The target is an XRE family transcriptional regulator.

Target sequence: MAEVRVKLLEVMAKKRIRYVRDLAKMTNLSPTVLYDLVNDKKRSIRLDTIARLCEALDCEIEELIEIKKDNKV

Starting antibody Fv, with VH and VL each numbered sequentially: VH: EVQLVQSGAEVKKPGDSLKISCKGSGYTFTDYWIGWVRQKPGKGLEWMGIINPSNSDTRYSPSSLGQVSISVDKSISTAYLQWSSLKASDTAMYYCARNAGTTTSEPLPAALEYWGQGTLVTVSS VL: QSVLTQPPSVSAAPGQKVTISCSGSNSITEDNLISWYQQLPETAPKLLIYENMIRPSGIPDRFSGSKSGTSATLGITGLQTGDEADYYCGTDDTSTKSAVFGTGTKVTVL

Predicted starting complex, target first:
């Protein structure tokens, strides 16, 4: 079964944004939503949240979201 | 490789002045806040203060304010902790540490990512 | 006095889980962000967790942080003999733009 990973901390590090607190200010997203994404507590993410993150981080969606396909072999 | 290298151990008497140093390498020194933490023998960690090396914006804990001076010389990538008159109660291990936050934002002062090896200061009467 | 209280010690066998609390009714609020440090004997502290639960690069995921109300918790799973150390929480005081560390917890591996 494929797994989805949100690489938020990795993208933030590449853009020299060290605190989720600061990303929350940049995106006008709630800090709780962002901390839940980093802590892998969310099982879903809104499309407009993805758009806000990619715009603020100046990144492509495939840099932010990774799909790992299950290797049954 | 990010490194913070501190000056060597000091043995002093009450009333002596002292300036200890912390040299950063492997990164752009002015990009990150530098904090100072002390640890008295057998005791826990005590946050002393933090400085923005790009503009010298400096903040002290209540117990450190007026007791020590934190400064930088950014031309040699070095932060300093300085006393004009040491007391026996200043005997401690002193650490410098690089904050995780860049100098372009407000720091989280308790987020100290890279640490120096420490400078032991012994003040005996 | 500013008090950020931790248990003096906790212990468990290798492979077990320990948790370390950090509390201060006036020191930890909804807005405070918590850091956790490991200090091995005779060494400088090492940052394990910042912003309540974020692990810096190189920190294994068996270390976890959480915060609820006026209390924060560091969890260590798969306890190893190399985890025997002192652990400190730390928090920011935004009104004074300063920080405070907790009283420290000695973790003993049995």
């Amino acid at each position: 079964m494929a797994e989805v990973r949100v690489k938020l901390l990795e993208v933030m590090a590449k853009k020299r944004i060290r605190y989720v607190r600061d990303l929350a200010k940049m995106t006008n997203l709630s800090p709780t939503v962002l901390y839940d994404l980093v802590n892998d507590k969310k099982r879903s993410i809104r499309l407009d949240t993805i758009a806000r993150l990619c715009e603020a981080l100046d990144c492509e969606i495939e840099e932010l979201i990774e799909i790992k396909k299950d290797n049954k072999v | 490789e990010v490194q913070l290298v501190q000056s060597g151990a000091e043995v002093k008497k009450p009333g002596d002045s002292l300036k200890i140093s912390c040299k950063g390498s492997g990164y752009t020194f002015t990009d990150y806040w530098i904090g100072w933490v002390r640890q008295k023998p057998g005791k826990g960690l005590e946050w002393m203060g933090i400085i923005n090396p790009s503009n010298s914006d400096t903040r002290y804990s209540p117990s450190s304010l007026g007791q020590v001076s934190i400064s930088v010389d950014k031309s040699i990538s070095t932060a300093y902790l300085q006393w004009s008159s040491l007391k026996a109660s200043d005997t401690a291990m002193y650490y410098c540490a690089r904050n995780a936050g860049t100098t372009t934002s407000e720091p989280l002062p308790a987020a100290l990512e890279y640490w120096g090896q420490g400078t032991l200061v012994t003040v005996s009467s | 006095q500013s008090v950020l209280t931790q248990p003096p010690s906790v212990s468990a066998a290798p492979g077990q889980k320990v948790t370390i609390s950090c509390s201060g009714s006036n020191s930890i609020t909804e807005d405070n962000l918590i850091s956790w440090y490991q200090q091995l004997p005779e060494t400088a502290p090492k940052l394990l967790i910042y912003e309540n639960m974020i692990r810096p690069s190189g920190i294994p995921d068996r270390f976890s942080g959480s915060k609820s109300g006026t209390s924060a918790t560091l969890g260590i799973t798969g306890l190893q003999t190399g985890d025997e150390a002192d652990y400190y929480c730390g928090t920011d005081d935004t009104s004074t733009k300063s920080a405070v560390f907790g009283t420290g917890t000695k973790v003993t591996v049995l």

Every structure and every effect on binding described here was computed, and none was measured.

The first candidate carried VH p.Arg98Lys, at a CDR-H3 position whose positive charge lay close to that of target Arg18. The edit was predicted to be tolerated without a gain, so the starting design remained the template. Lys98 had no steady target contact, VL Tyr50 packed against target Arg18, and VH Leu108 lost its backbone hydrogen bond to target Tyr19. Any relief of charge repulsion may have been offset by that loss.

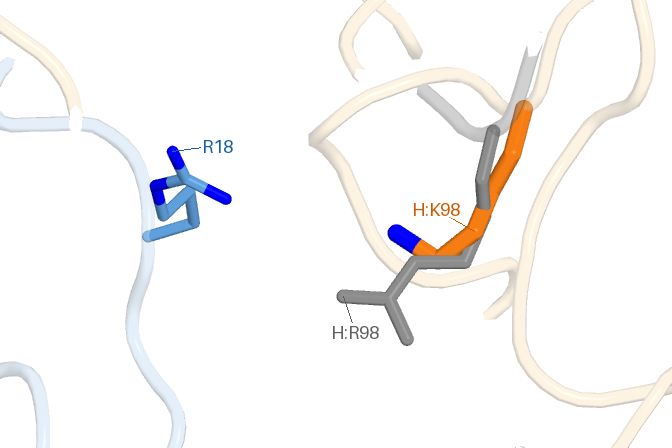
VH p.Arg98Lys beside target Arg18, with the old side chain in gray, the new one in orange and the target in blue. Here and below, any dashes link polar atoms that lie close in one sampled model; some don't hold up in repeat predictions, and the text doesn't count them.

VH p.Asp31Glu lengthened a CDR-H1 residue that formed a salt bridge with target Arg16, while VL p.Tyr50Gly removed a framework ring lying against target Tyr19. The pair was predicted to destabilize the complex severely, and no reliable pose emerged. Lost aromatic packing or a misplaced carboxylate could each have been responsible.

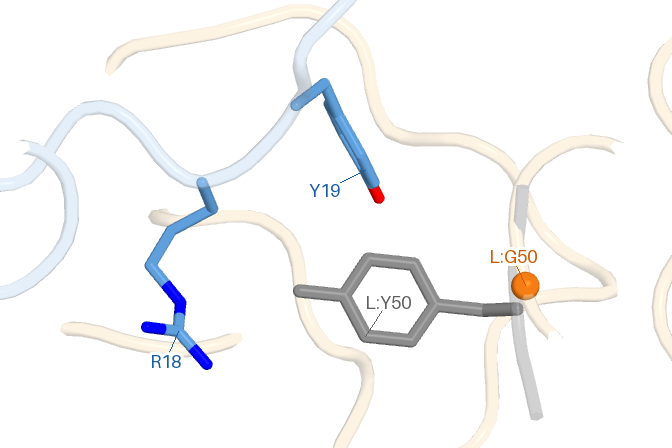
VL p.Tyr50Gly with target Arg18 and Tyr19.

VH p.Asn99Asp and p.Gly101His changed two CDR-H3 residues that hydrogen-bonded to target Tyr19, the glycine through its backbone. This candidate was predicted to be highly damaging and could not be placed with confidence. Aspartate lacks the amide donor of asparagine, and histidine adds bulk, so either might have disturbed the fit around Tyr19.

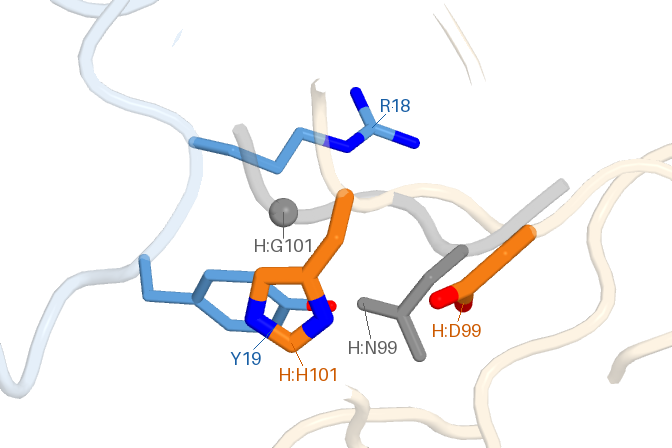
VH p.Asn99Asp and p.Gly101His with target Arg18 and Tyr19.

VH p.Pro107Ile replaced a CDR-H3 proline that only grazed target Tyr19 and Arg21. A large destabilization was predicted, with no dependable pose. Such slight contacts did not explain the result, but the proline may have held the loop in shape for VH Glu106 and Leu108, whose backbones both bonded to the target.

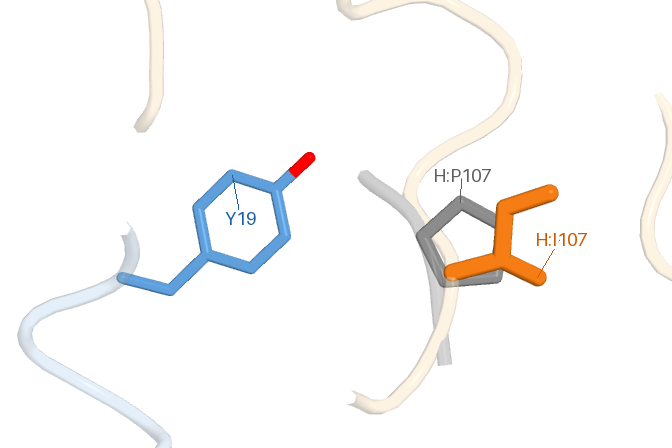
VH p.Pro107Ile near target Tyr19.

VH p.Gly101Tyr, on its own, put a ring on the residue whose backbone bonded to target Tyr19. It was predicted to be very damaging, leaving the binding mode uncertain. The position probably needed either the small size of glycine or the backbone angles that glycine readily adopts.

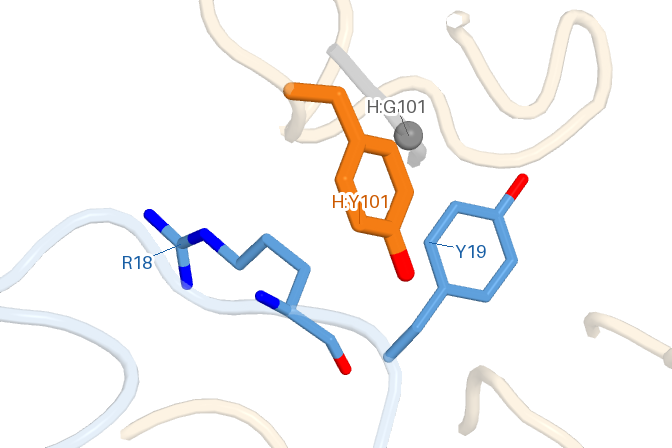
VH p.Gly101Tyr with target Arg18 and Tyr19.

Another candidate combined VH p.Glu106Trp and p.Leu108Tyr. The backbone of Glu106 had bonded to target Arg21, while Leu108 had packed on target Tyr19 and Arg21 and made a backbone bond to Tyr19. These edits were predicted to destabilize the complex. Trp106 found no steady partner and Tyr108 kept only the Tyr19 packing, although VL Asp31 gained a backbone bond to target Arg21. The larger rings may have displaced this stretch of CDR-H3.

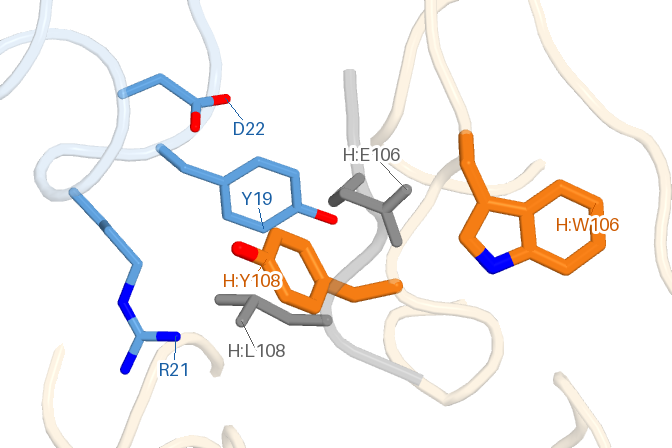
VH p.Glu106Trp and p.Leu108Tyr with target Tyr19, Arg21 and Asp22.

VH p.Gly101Tyr returned alongside VL p.Glu51Val. In CDR-L2, Glu51 had packed against target Tyr19, Val20 and Tyr35, and hydrogen-bonded to Tyr35 and the backbone of Val20 and Arg21. The combination was predicted to be severely damaging and gave no trustworthy pose. Valine cannot make those side-chain bonds, but the VH edit was already very damaging alone, so the cost of losing Glu51 remained unknown.

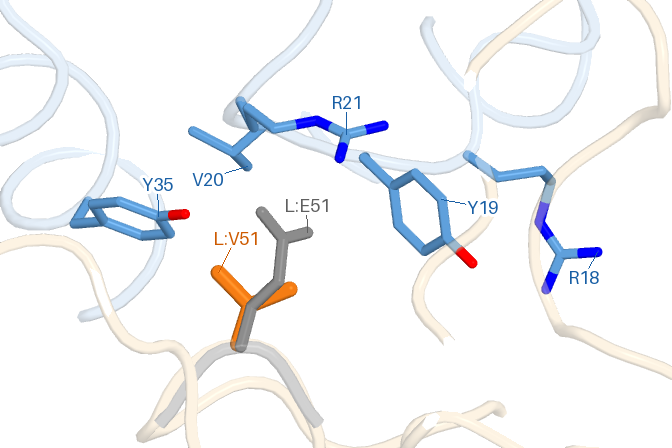
VL p.Glu51Val, laid onto the template's pose, with target Arg18, Tyr19, Val20, Arg21 and Tyr35.

VH p.Tyr32Gln altered a CDR-H1 residue with no steady target contact, and VH p.Leu108Trp enlarged the leucine resting on target Tyr19 and Arg21. Together they were predicted to destabilize the complex greatly, and its arrangement was unresolved. Crowding by tryptophan was plausible, though losing Tyr32 may also have mattered.

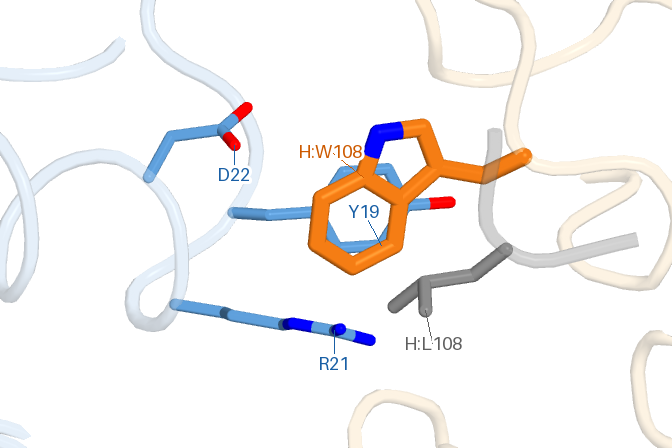
VH p.Leu108Trp with target Tyr19, Arg21 and Asp22.

VH p.Tyr32Pro changed the same noncontacting tyrosine, this time with VH p.Arg98Lys near target Arg18. The candidate was predicted to be damaging. Pro32 made no steady contact, and Lys98 stayed near the like charge of Arg18. Since lysine alone had been tolerated, proline was the likelier cause, perhaps through distortion of CDR-H1.

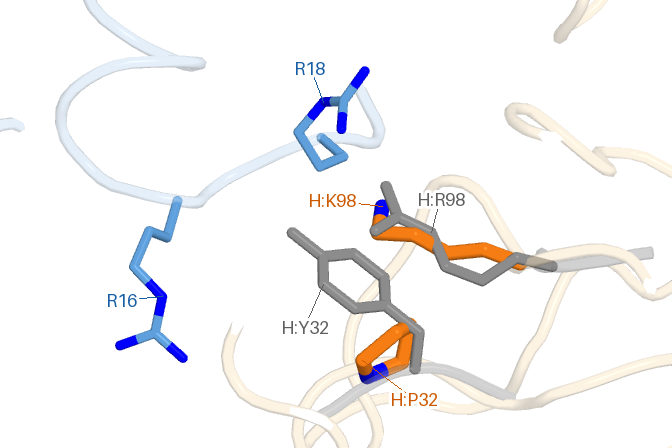
VH p.Tyr32Pro and p.Arg98Lys with target Arg16 and Arg18.

VH p.Ala100Leu and p.Thr102Ser flanked Gly101. Ala100 had made a backbone bond to target Arg18, and Thr102 had brushed target Arg16 and Arg18. The pair was predicted to stabilize the complex and became the template. Leu100 packed on target Arg18 and Tyr19 in place of the backbone bond, while Ser102 lightly touched Arg16. Leucine suits the aliphatic stem of an arginine and the face of a tyrosine, which may explain the gain, although neither edit was tried alone.

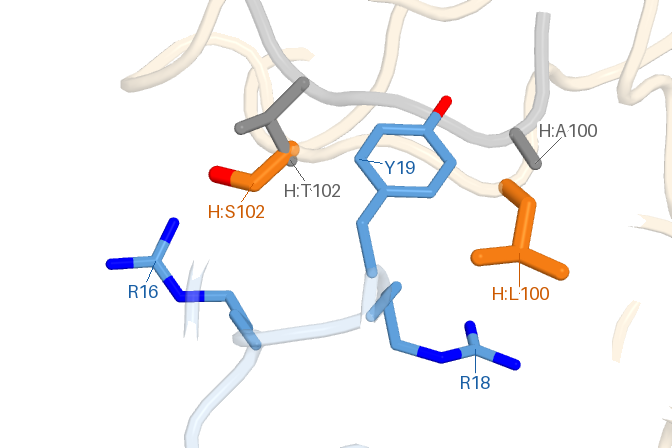
VH p.Ala100Leu and p.Thr102Ser with target Arg16, Arg18 and Tyr19.

On this template, VH p.Leu100His and p.Leu108Phe replaced the leucines packing on target Arg18 and Tyr19, and on target Tyr19 and Arg21, respectively. Heavy damage was predicted, and no credible pose was found. Flat, rigid rings may have fitted around Tyr19 less well than branched aliphatic chains.

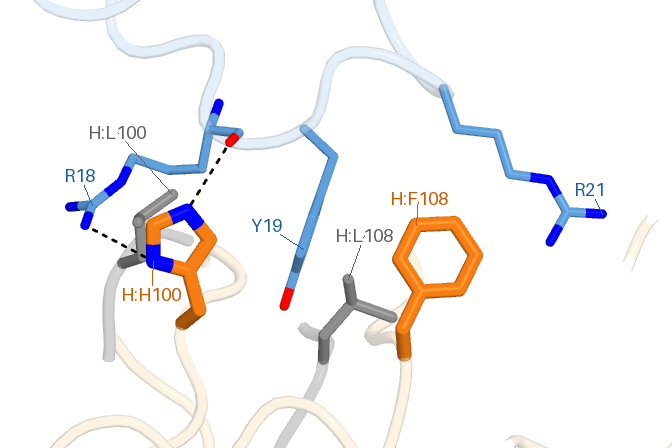
VH p.Leu100His and p.Leu108Phe with target Arg18, Tyr19 and Arg21.

VH p.Ser102Asp and VL p.Arg55Trp changed residues at the fringes of target Arg16 and Leu9, respectively. They were predicted to destabilize the complex sharply, with no settled pose. An acid near arginine and a hydrophobic ring near leucine are reasonable pairings in principle, and the faint original contacts did not account for the loss.

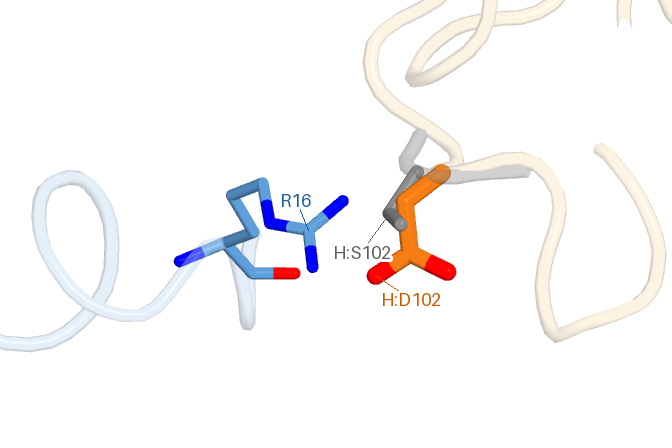
VH p.Ser102Asp, laid onto the template's pose, beside target Arg16.

VH p.Ala111Val enlarged a CDR-H3 residue that just reached target Tyr19. This single edit was predicted to be advantageous and joined the template. Val111 packed against the tyrosine, suggesting that its two extra methyl groups filled spare room beside the ring.

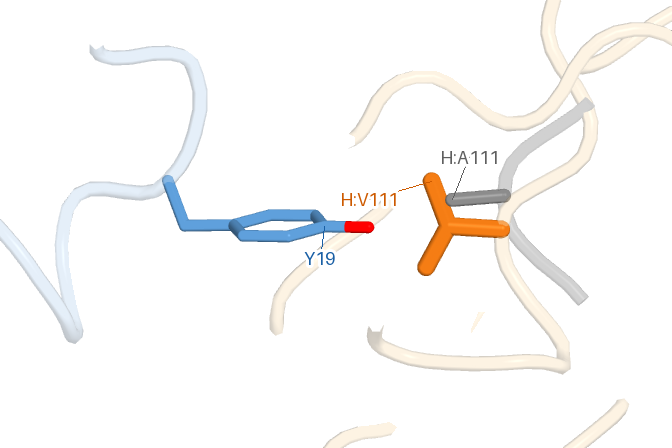
VH p.Ala111Val beside target Tyr19.

Next came VH p.Asp31Asn and p.Gly101Ser. Asp31 had packed on target Arg16 and formed a salt bridge with it, and Gly101 had kept its backbone bond to target Tyr19. The candidate was predicted to be strongly damaging. Asn31 retained packing but had only a hydrogen bond in place of the salt bridge, and Ser101 bonded to Tyr19. VH Tyr32 gained a bond to target Arg18 and VL Leu33 packed on target Arg21, but VH Glu106 and Leu108 both lost their backbone bonds. Even serine may have reshaped CDR-H3, though the lost charge could also have contributed.

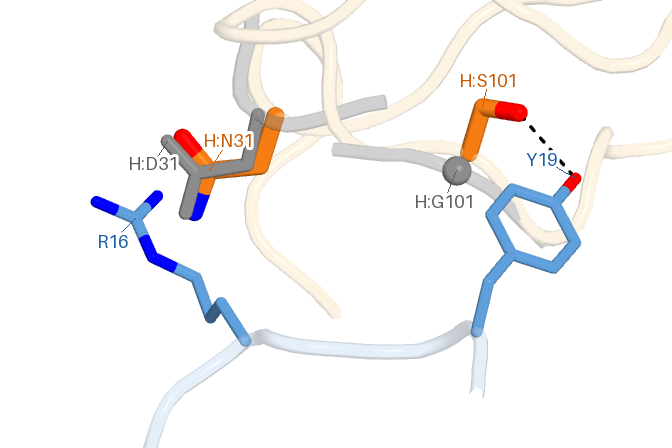
VH p.Asp31Asn and p.Gly101Ser with target Arg16 and Tyr19.

VH p.Arg98Tyr and p.Glu113Tyr removed two charges near target Arg18, the first a like charge and the second a salt-bridge partner. Destabilization was predicted. Neither tyrosine made a steady contact, and VH Leu108 lost its backbone bond to target Tyr19, although VL Tyr50 gained packing there. Losing the salt bridge probably outweighed any relief of repulsion.

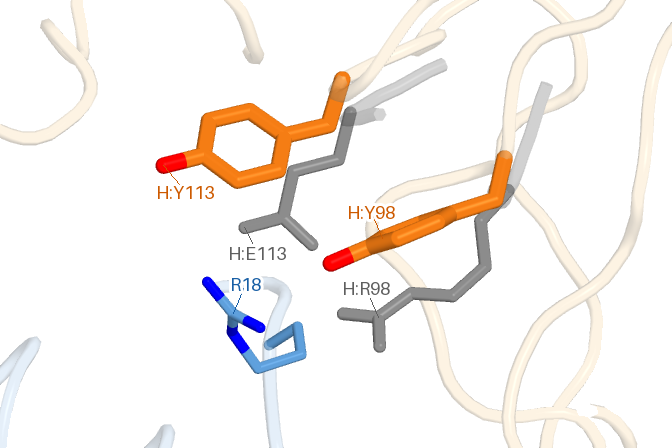
VH p.Arg98Tyr and p.Glu113Tyr with target Arg18.

In CDR-L2, VL p.Met53Gln and p.Ile54Val faced the target's helices. In the template, Met53 packed on target Tyr35, and Ile54 on target Leu9, Val20, Tyr35 and Val38. The edits were predicted to stabilize the complex and were kept. Gln53 retained the Tyr35 packing and added a backbone hydrogen bond with target Asn39. Val54 kept its contacts except Val20, and VH Tyr32 came to rest on target Arg16. A slightly smaller hydrophobe beside a polar residue may have seated the loop better, but their contributions were not separated.

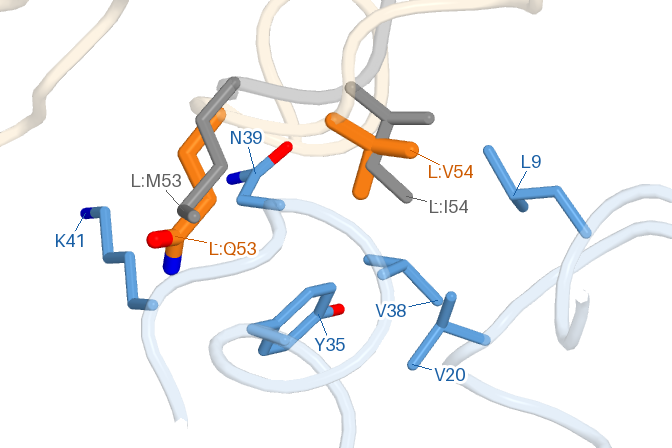
VL p.Met53Gln and p.Ile54Val with target Leu9, Val20, Tyr35, Val38, Asn39 and Lys41.

That candidate was the best overall, carrying VH p.Ala100Leu, p.Thr102Ser and p.Ala111Val with VL p.Met53Gln and p.Ile54Val. It had a confidently modelled interface and was predicted to form a much more stable complex than the starting design.

Final sequences: VH: EVQLVQSGAEVKKPGDSLKISCKGSGYTFTDYWIGWVRQKPGKGLEWMGIINPSNSDTRYSPSSLGQVSISVDKSISTAYLQWSSLKASDTAMYYCARNLGSTTSEPLPAVLEYWGQGTLVTVSS VL: QSVLTQPPSVSAAPGQKVTISCSGSNSITEDNLISWYQQLPETAPKLLIYENQVRPSGIPDRFSGSKSGTSATLGITGLQTGDEADYYCGTDDTSTKSAVFGTGTKVTVL

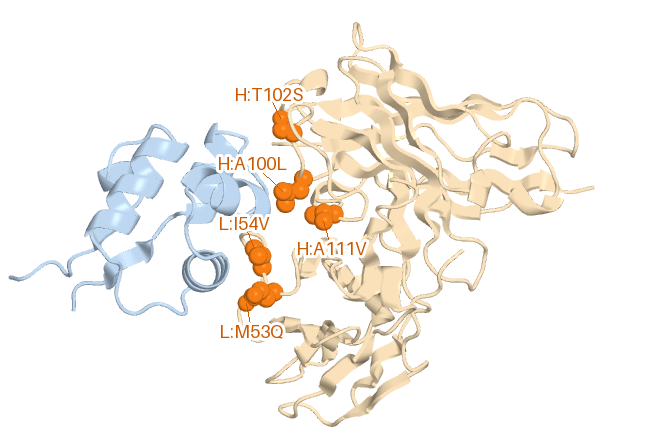
The whole final complex, with the target in pale blue, the binder in pale orange and the side chains that differ from the start as orange spheres.

Overall, the predictions favored a close fit around the target loop bearing Arg16, Arg18 and Tyr19. Target Tyr19 was central, with aliphatic packing from VH Leu100 and Leu108 and hydrogen bonds from VH Asn99 and the backbones of Gly101 and Leu108. Valine at VH 111 also helped, although its packing did not persist in the final model. The loop's arginines paired with acids, VH Asp31 for target Arg16 and VH Glu113 for target Arg18, while VH Tyr32 packed on both and VH Ser102 bonded to Arg16.

On the target's helices, the favored design kept VL Glu51 bonded to target Tyr35 and the backbone of Val20 and Arg21. It placed a compact hydrophobe at VL 54 against target Leu9, Tyr35 and Val38, with polar VL Gln53 and Arg55 bonding to target Asn39.

The predictions argued most clearly against replacing VH Gly101 or Pro107. Aromatic rings at VH 108, replacement of VH Tyr32 and loss of either salt bridge were also disfavored, though only in paired edits. What the models favored was modest aliphatic packing and well-placed polar groups on a CDR-H3 that kept its shape.